Designing an antibody Fv against a Pseudomonas DUF2511 protein

The starting design is an antibody Fv whose heavy chain (HC) and light chain (LC) rest across helices and loops of a DUF2511 domain-containing protein from Pseudomonas. Every structure and outcome here is computed, and none is measured.

Target: MLKEMVGTGLLLAAFALVGCSGQDEGKEVSAKDFGDDWPFTVSSVQLFCEPNPPKAFMKAPDGSFYALNASAKRFAQQRGWLEVKRVLKPSRWIEGVPADYLTISQQAIELCPQS

Starting design: VH: EVQLQQSGPELVKPGASVKMSCKASGYYFENYLMHWVKQKPGQGLEWIGYINPDEGVQKYNEKFKGKATLTSDKSSSTAYMELSSLTSEDSAVYYCARGVWGKYWGQGTLVTVSA VL: DIVMTQSPATLSVTPGDRVSLSCRASQSISNNLHWYRQKSHESPRLLIKYRNQRVSGIPSRFSGSGSGSDFTLSINSVEPEDVGVYYCQNGIGFRVTFGSGTKLEIK

The predicted pose of the binder on its target:
């Protein structure tokens, strides 16, 4: 499909812009730290931020990446990032609504420098 | 520099509505939640709700459902709150704040409800 | 809703004193506890995020500790500019609530 093109583009643009120097892994967050408020169907994720504009995204245990904020969603096709809805639990509070992940999106965007 | 500039003070009569604004600058408006907080004179802080400017989705403290309506305009980077059916209990300073935890706050909008 | 209980309501101290402000959540919030100081006629200012992470520009005399449902803000040596009301905040999704505040006064 587009994996070859996305992989090359992700390699060149995402890694250079995210500033992965010093670490190949993102910031790990897990269900054990959030208890019942953990929003994802997986037990842990790694958080990343690619600057300019700040693109918050995460890596699931299966190696898939998910866009977490507006800027990341706009680059998702180019970077190969999936929609976060795919890995969201239902809300515990509101029937028919996905769980709220925005606290975790905030943590990811904090990994980028603030101007 | 990140700034949140709120609209000026409002003097309104019971039963009326008021709409206030919070204009954001110095960052990508749609990447962050905008929270609203109430503070009655000499009292503590009470969370009203947030809006996600990216999706136009709101979440409210149950106490404020039907009282507060949150909207936003991406093109002007401005969040709005409308308070309806005003009573003396609505007299307060209202703040906007960026993000899940508020590093950046507006200066507040004083609403005074007086017969 | 998660109730955030702060104590004491008022704390009168002398500059240089070490003080501790308590915040208790009605149920576990893990590390999702944030501290603010509000000076008279000003917006709240974030001091500590996620229980113990000091925000850039906040003096090192401020520190946070605790976990689960019991949290403490410590000021190692109080300065006159520390006068104000201190609020804790639960920052988990729909469960955002503030404590009632602790007023810090200088004798």

Numbering is sequential along each chain, and residues without an HC or LC label belong to the target. HC Glu30 forms a salt bridge with Arg74, while HC Asp54 and HC Glu55 pair with Lys73. HC Leu33, HC Val100 and HC Trp101 lie along the helix carrying Leu102, Gln106 and Glu110, and the third LC loop reaches Asp37 and Trp93. Each variant is built on, and compared with, the best design so far, the incumbent.

What happens when HC p.Asp54Leu is combined with LC p.Arg95Thr?

Prediction: The variant ranks far worse, and the starting design stays. HC Asp54 originally pairs with Lys73, and LC Arg95 with Asp37. Removing both charges plausibly costs those salt bridges, but the modelled pose is too uncertain to place the new side chains.

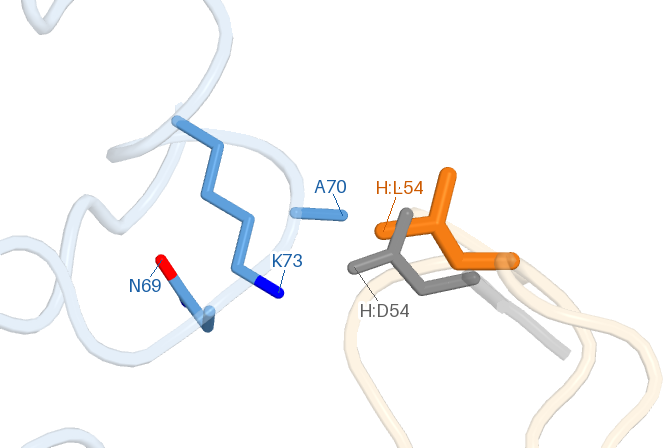
HC p.Asp54Leu near Asn69, Ala70 and Lys73, with the old side chain gray, the new one orange and target residues blue. Here and below, any dashes link polar atoms that lie close in one sampled model; the description keeps to bonds found in a majority of the models.

How does LC p.Asn32Tyr, in the first LC loop, fare?

Prediction: Computed binding goes up, making this the incumbent. The asparagine only grazes Phe34 and Thr103, whereas the tyrosine lies against Gln107 and hydrogen bonds to it. Its longer reach appears to outweigh hydrogen bonds lost elsewhere, to Gln106 and the Asp33 backbone.

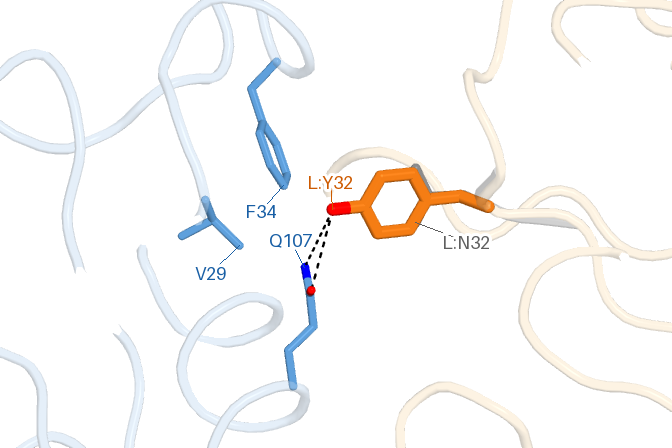
LC p.Asn32Tyr with Val29, Phe34 and Gln107, the old binder overlaid on the new pose.

What follows from LC p.Tyr50Met together with LC p.Ile92Tyr?

Prediction: The pair underperforms in silico and is dropped. LC Tyr92 settles against Asp33 and Phe34, but LC Met50 gives up the old tyrosine's packing and hydrogen bond with Glu110. Other hydrogen bonds to Glu110 and Gln107 also vanish, suggesting that the added packing cannot repay the polar losses.

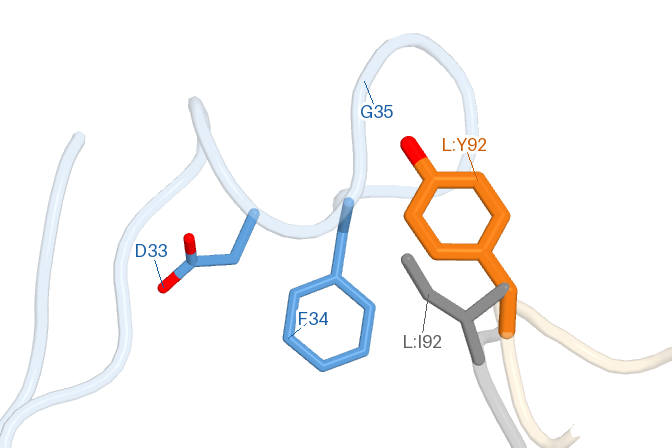
LC p.Ile92Tyr beside Asp33, Phe34 and Gly35.

Where do HC p.Leu33Ile and HC p.Val100Ala, in the first and third HC loops, leave the design?

Prediction: It is superior by the score, and both substitutions carry forward. HC Ile33 still contacts Leu102 and Gln106, while HC Ala100 takes over the backbone hydrogen bond to Gln106 and touches Glu110. The loops may fit this helix better, though neither substitution can be credited alone.

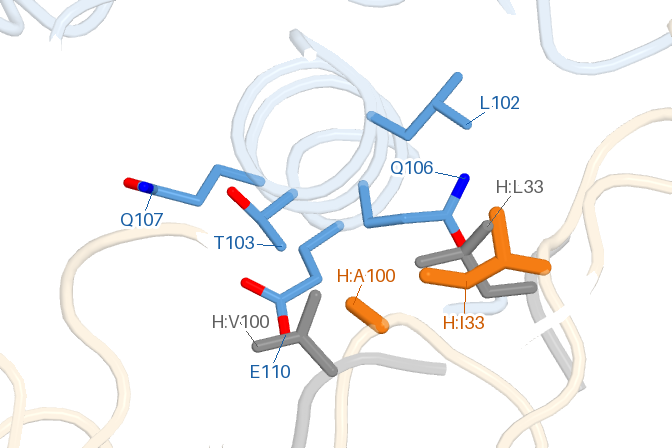
HC p.Leu33Ile and HC p.Val100Ala along Leu102, Gln106 and Glu110.

What is the effect of removing a hydroxyl through HC p.Tyr32Phe?

Prediction: Computed binding goes down, so the tyrosine stays. Either ring rests on Ile109, leaving the result unexplained locally. Elsewhere, HC Ile33 loses Leu102 and HC Glu55 loses a hydrogen bond to Tyr101, so the effect may be indirect.

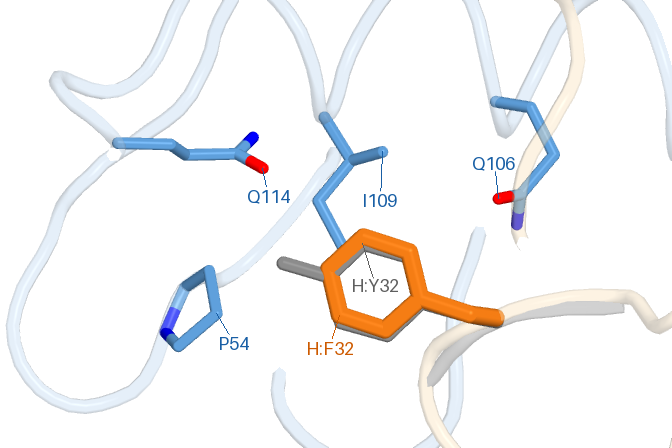
HC p.Tyr32Phe among Pro54, Gln106, Ile109 and Gln114.

What if glutamates enter through HC p.Tyr104Glu and LC p.Tyr32Glu?

Prediction: This variant is far inferior by the score and is set aside. HC Tyr104 has little contact to lose, but LC Tyr32 lies against Asp33, Phe34 and Gln107, and glutamate hardly engages that patch. Lost aromatic packing and an acid near Asp33 are plausible causes.

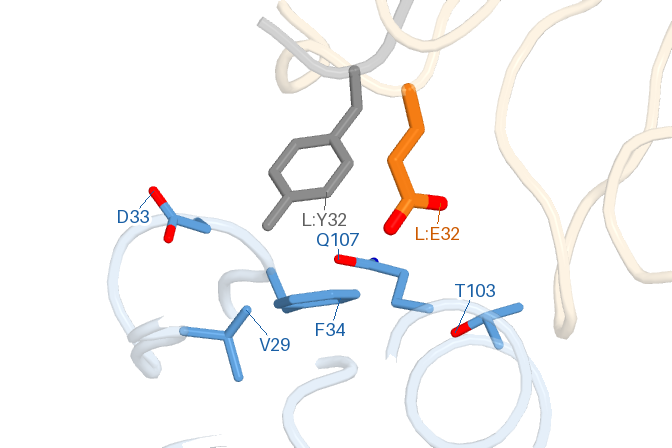
LC p.Tyr32Glu near Asp33, Phe34 and Gln107.

How does the design respond to HC p.Ala100Tyr with LC p.Gly93Asn?

Prediction: It outperforms the incumbent in silico and replaces it. HC Tyr100 keeps the backbone hydrogen bond to Gln106, covers Leu102 and Thr103, and hydrogen bonds to Asp100. LC Asn93 packs and hydrogen bonds with Asp37, which glycine only brushes. HC Lys59 also gains a salt bridge to Asp100. Both larger side chains seem to fill available space with suitable polar groups, although their contributions are not separated.

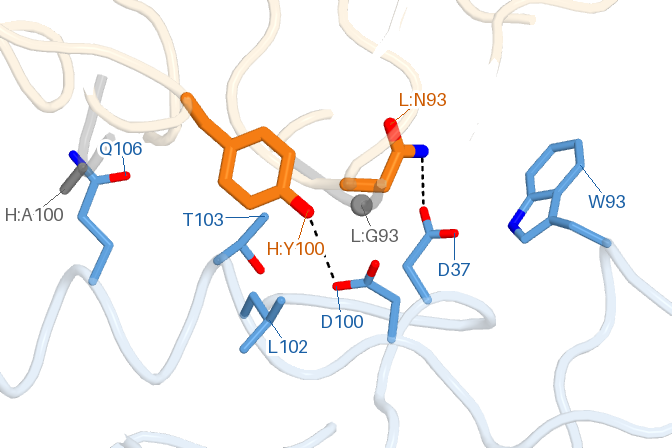
HC p.Ala100Tyr and LC p.Gly93Asn with Asp37, Asp100, Leu102, Thr103 and Gln106, the old binder overlaid on the new pose.

What comes of HC p.Asn52Asp plus LC p.Phe94Leu?

Prediction: The ranking is about level, and the incumbent stands. HC Asp52 largely withdraws from Leu102, while LC Leu94 meets Leu102 and Thr103 in place of the phenylalanine's Trp93 and Asp100. The pose shifts, and new packing at Pro54 may help offset a lost salt bridge to Arg74.

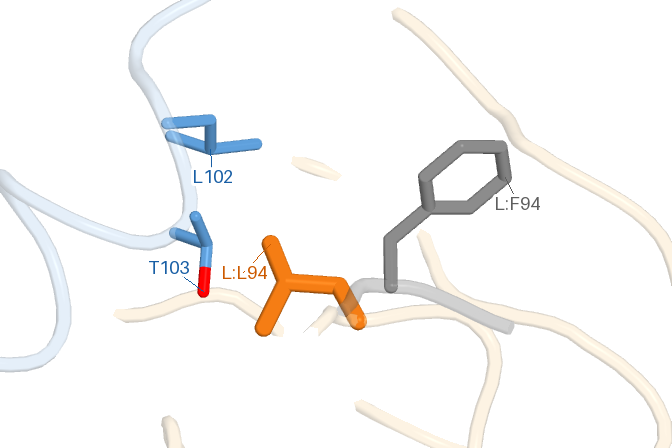
LC p.Phe94Leu with Leu102 and Thr103, the old binder overlaid on the new pose.

What does reversing a charge in the second HC loop, HC p.Asp54Lys, do?

Prediction: Computed binding falls sharply, and the aspartate is retained. Lysine still touches Ala70, but the salt bridge to Lys73 is gone, as is that between HC Lys59 and Asp100. A positive charge beside Lys73 probably turns attraction into repulsion.

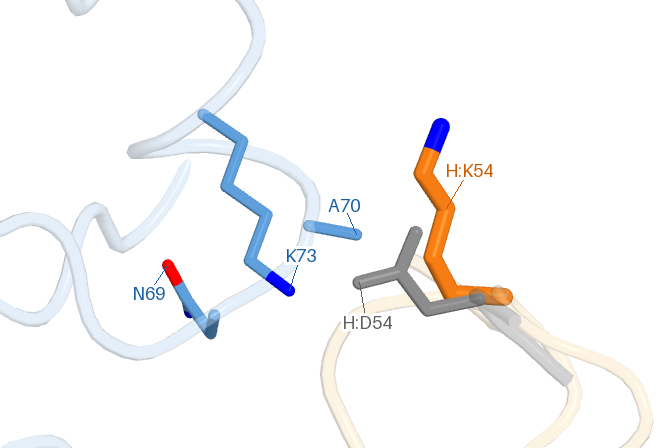
HC p.Asp54Lys beside Asn69, Ala70 and Lys73.

And what about neutral side chains there, HC p.Asp54Gln and HC p.Glu55Tyr?

Prediction: The variant ranks far worse and is discarded. HC Gln54 rests against Asn69 and Ala70, and HC Tyr55 hydrogen bonds to Lys73, but neither supplies the former salt bridges. A neutral hydrogen bond seems a poor replacement for charge pairing here.

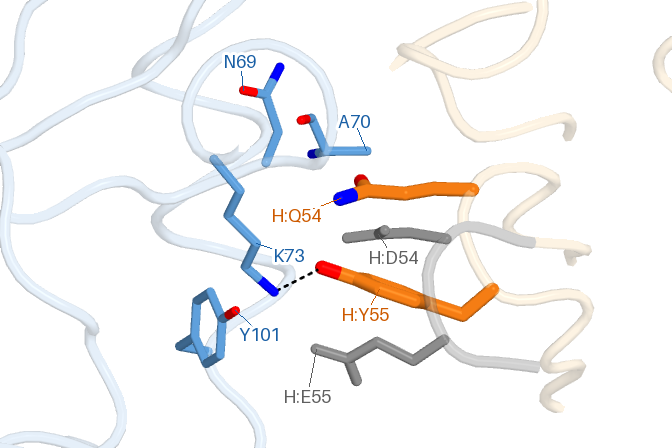
HC p.Asp54Gln and HC p.Glu55Tyr with Asn69, Ala70, Lys73 and Tyr101.

How do the added acids of HC p.Asn31Glu and HC p.Asn52Asp compare?

Prediction: Computed binding is essentially unchanged, and neither is adopted. Like the asparagine, HC Glu31 hydrogen bonds to Ser71, and it adds a salt bridge to Arg74. HC Asp52 loosens from Leu102, and HC Asp54 loses its contacts with Ala70 and Lys73. The new charge pair may compensate for the old.

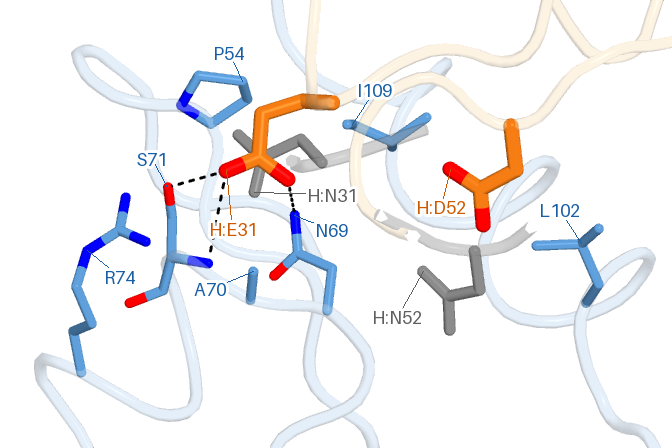
HC p.Asn31Glu and HC p.Asn52Asp with Pro54, Ser71, Arg74 and Leu102.

What happens when HC p.Lys103Gly accompanies the reversion LC p.Tyr32Asn?

Prediction: The two designs roughly tie, so the incumbent remains. HC position 103 has no lasting target contact either way. LC Asn32 loses the ring's packing on Phe34 and Gln107 but now hydrogen bonds to Gln107 itself. That bond may matter more than the ring, unless the HC substitution masks a loss.

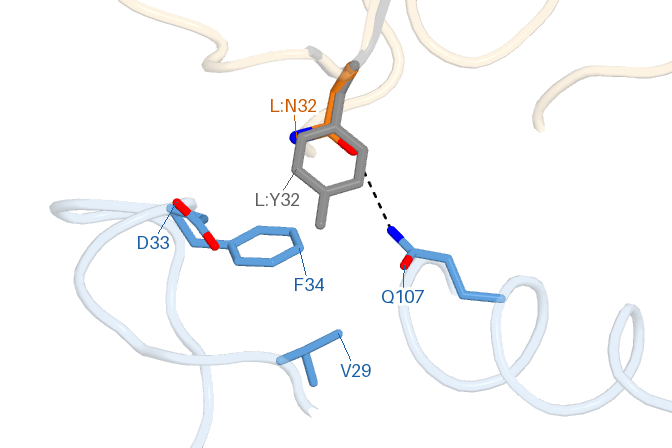
LC p.Tyr32Asn near Val29, Asp33, Phe34 and Gln107.

What does HC p.Asp54Gln do on its own?

Prediction: It underperforms by a wide margin in silico and is not kept. Glutamine touches Ala70 and hydrogen bonds to its backbone, yet lacks the salt bridge to Lys73. HC Tyr100 also loses its hydrogen bonds. Since HC Glu55 is still present, the neighbouring acid apparently cannot cover for HC Asp54.

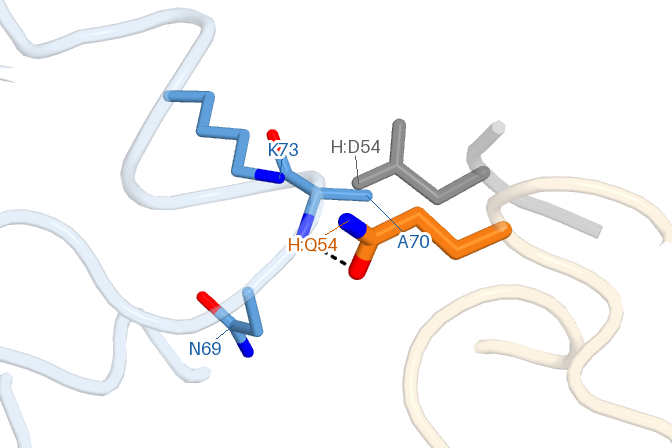
HC p.Asp54Gln beside Asn69, Ala70 and Lys73.

Where does HC p.Tyr100Met, paired with LC p.Asn93Gly, rank?

Prediction: It ranks worse, leaving the incumbent in place. Methionine contacts Thr103 and Gln106 but has no hydroxyl to offer Asp100, and glycine surrenders the hydrogen bond to Asp37. HC Lys59 also parts from Ile94 and Asp100. Either substitution could account for the decline.

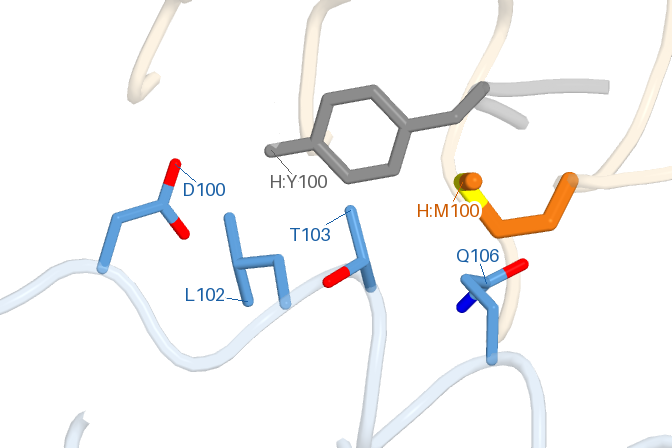
HC p.Tyr100Met with Asp100, Leu102, Thr103 and Gln106.

What results from adding a side chain to the third HC loop with HC p.Gly102Leu?

Prediction: Computed binding drops steeply, so glycine stays. Neither residue makes sustained contact with the target, yet HC Lys59 and HC Tyr100 both lose their bonds to Asp100. Glycine may permit a loop shape or a tight fit that leucine cannot.

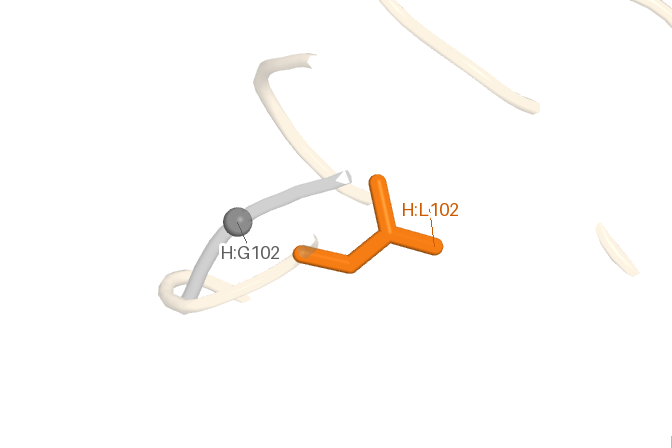
HC p.Gly102Leu, with no target residue near enough to draw.

How do LC p.Asn93Gly and LC p.Phe94Leu behave together?

Prediction: The combination is inferior by the score and is left behind. Glycine abandons Asp37, and leucine trades packing on Trp93 and Asp100 for a faint touch of Leu102 and Thr103. LC Arg95 leaves Trp93 too, suggesting that the whole loop loosens.

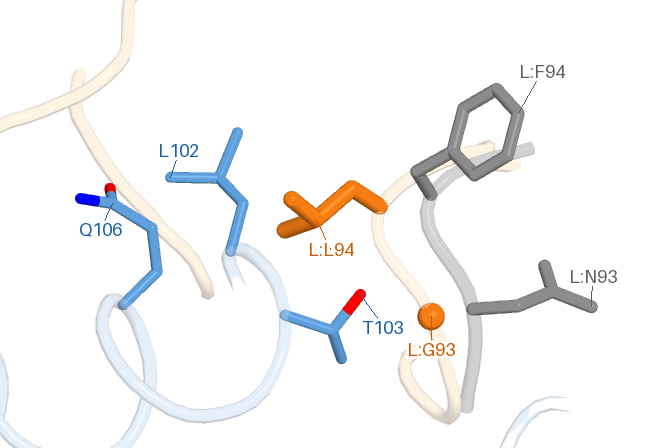
LC p.Asn93Gly and LC p.Phe94Leu with Leu102, Thr103 and Gln106, the old binder overlaid on the new pose.

What is the outcome of HC p.Tyr28Lys with HC p.Arg98Glu?

Prediction: The variant ranks far worse, and neither substitution survives. HC Tyr28 lies on Pro53 and Pro54, and HC Arg98 hydrogen bonds to the Ser115 backbone; neither replacement holds on to the target. Aromatic rings suit proline surfaces, and glutamate cannot donate hydrogen bonds as arginine does, so both losses may contribute.

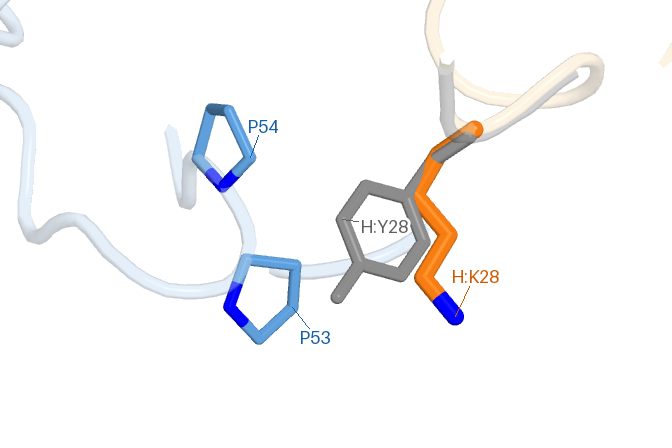
HC p.Tyr28Lys beside Pro53 and Pro54.

What happens when HC p.Trp101Thr exchanges a large ring for a small polar group?

Prediction: Computed binding holds about steady, and the incumbent is kept. Threonine loses the packing on Thr103 and Gln106 but still hydrogen bonds to Gln106 and Glu110. Polar contact may count for more than bulk at this position.

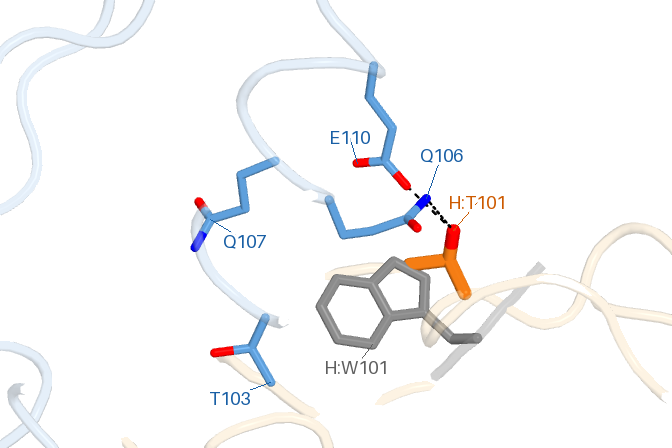
HC p.Trp101Thr with Thr103, Gln106, Gln107 and Glu110.

The best design overall carries HC p.Leu33Ile, HC p.Val100Tyr (by way of alanine), LC p.Asn32Tyr and LC p.Gly93Asn. It ranks far better than the start, and its interface is predicted with confidence.

Final design: VH: EVQLQQSGPELVKPGASVKMSCKASGYYFENYIMHWVKQKPGQGLEWIGYINPDEGVQKYNEKFKGKATLTSDKSSSTAYMELSSLTSEDSAVYYCARGYWGKYWGQGTLVTVSA VL: DIVMTQSPATLSVTPGDRVSLSCRASQSISNYLHWYRQKSHESPRLLIKYRNQRVSGIPSRFSGSGSGSDFTLSINSVEPEDVGVYYCQNGINFRVTFGSGTKLEIK

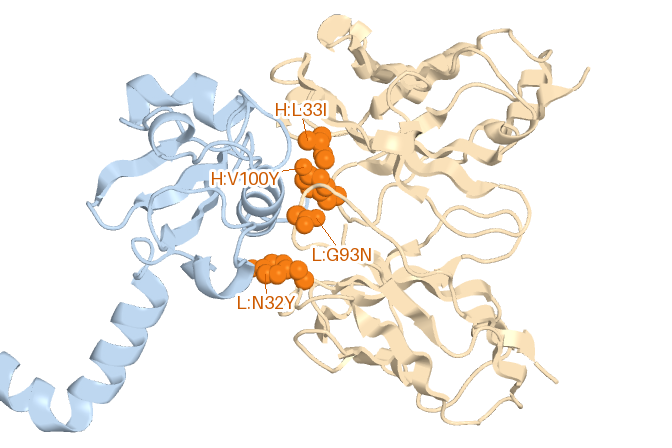
The final complex, with the target pale blue, the binder pale orange and side chains that differ from the start as orange spheres.

Against this target, the predictions favor acids facing Lys73 and Arg74, above all HC Asp54, accompanied by HC Glu55 and HC Glu30. From Asp100 to Glu110, they favor side chains that both pack and hydrogen bond: HC Tyr100, LC Tyr32 and LC Tyr50. Smaller polar residues appear tolerable at HC 101 and LC 32 when hydrogen bonds to the helix persist. Evidence from paired substitutions also supports LC Asn93 at Asp37, HC Tyr28 on the prolines and HC Arg98 at Ser115.

The predictions disfavor a neutral or positive residue at HC 54, phenylalanine for HC Tyr32, leucine for HC Gly102 and, less certainly, an acid at LC 32. They lean toward extending contacts into the space beside the helix while preserving charge pairing and the glycine in the third HC loop.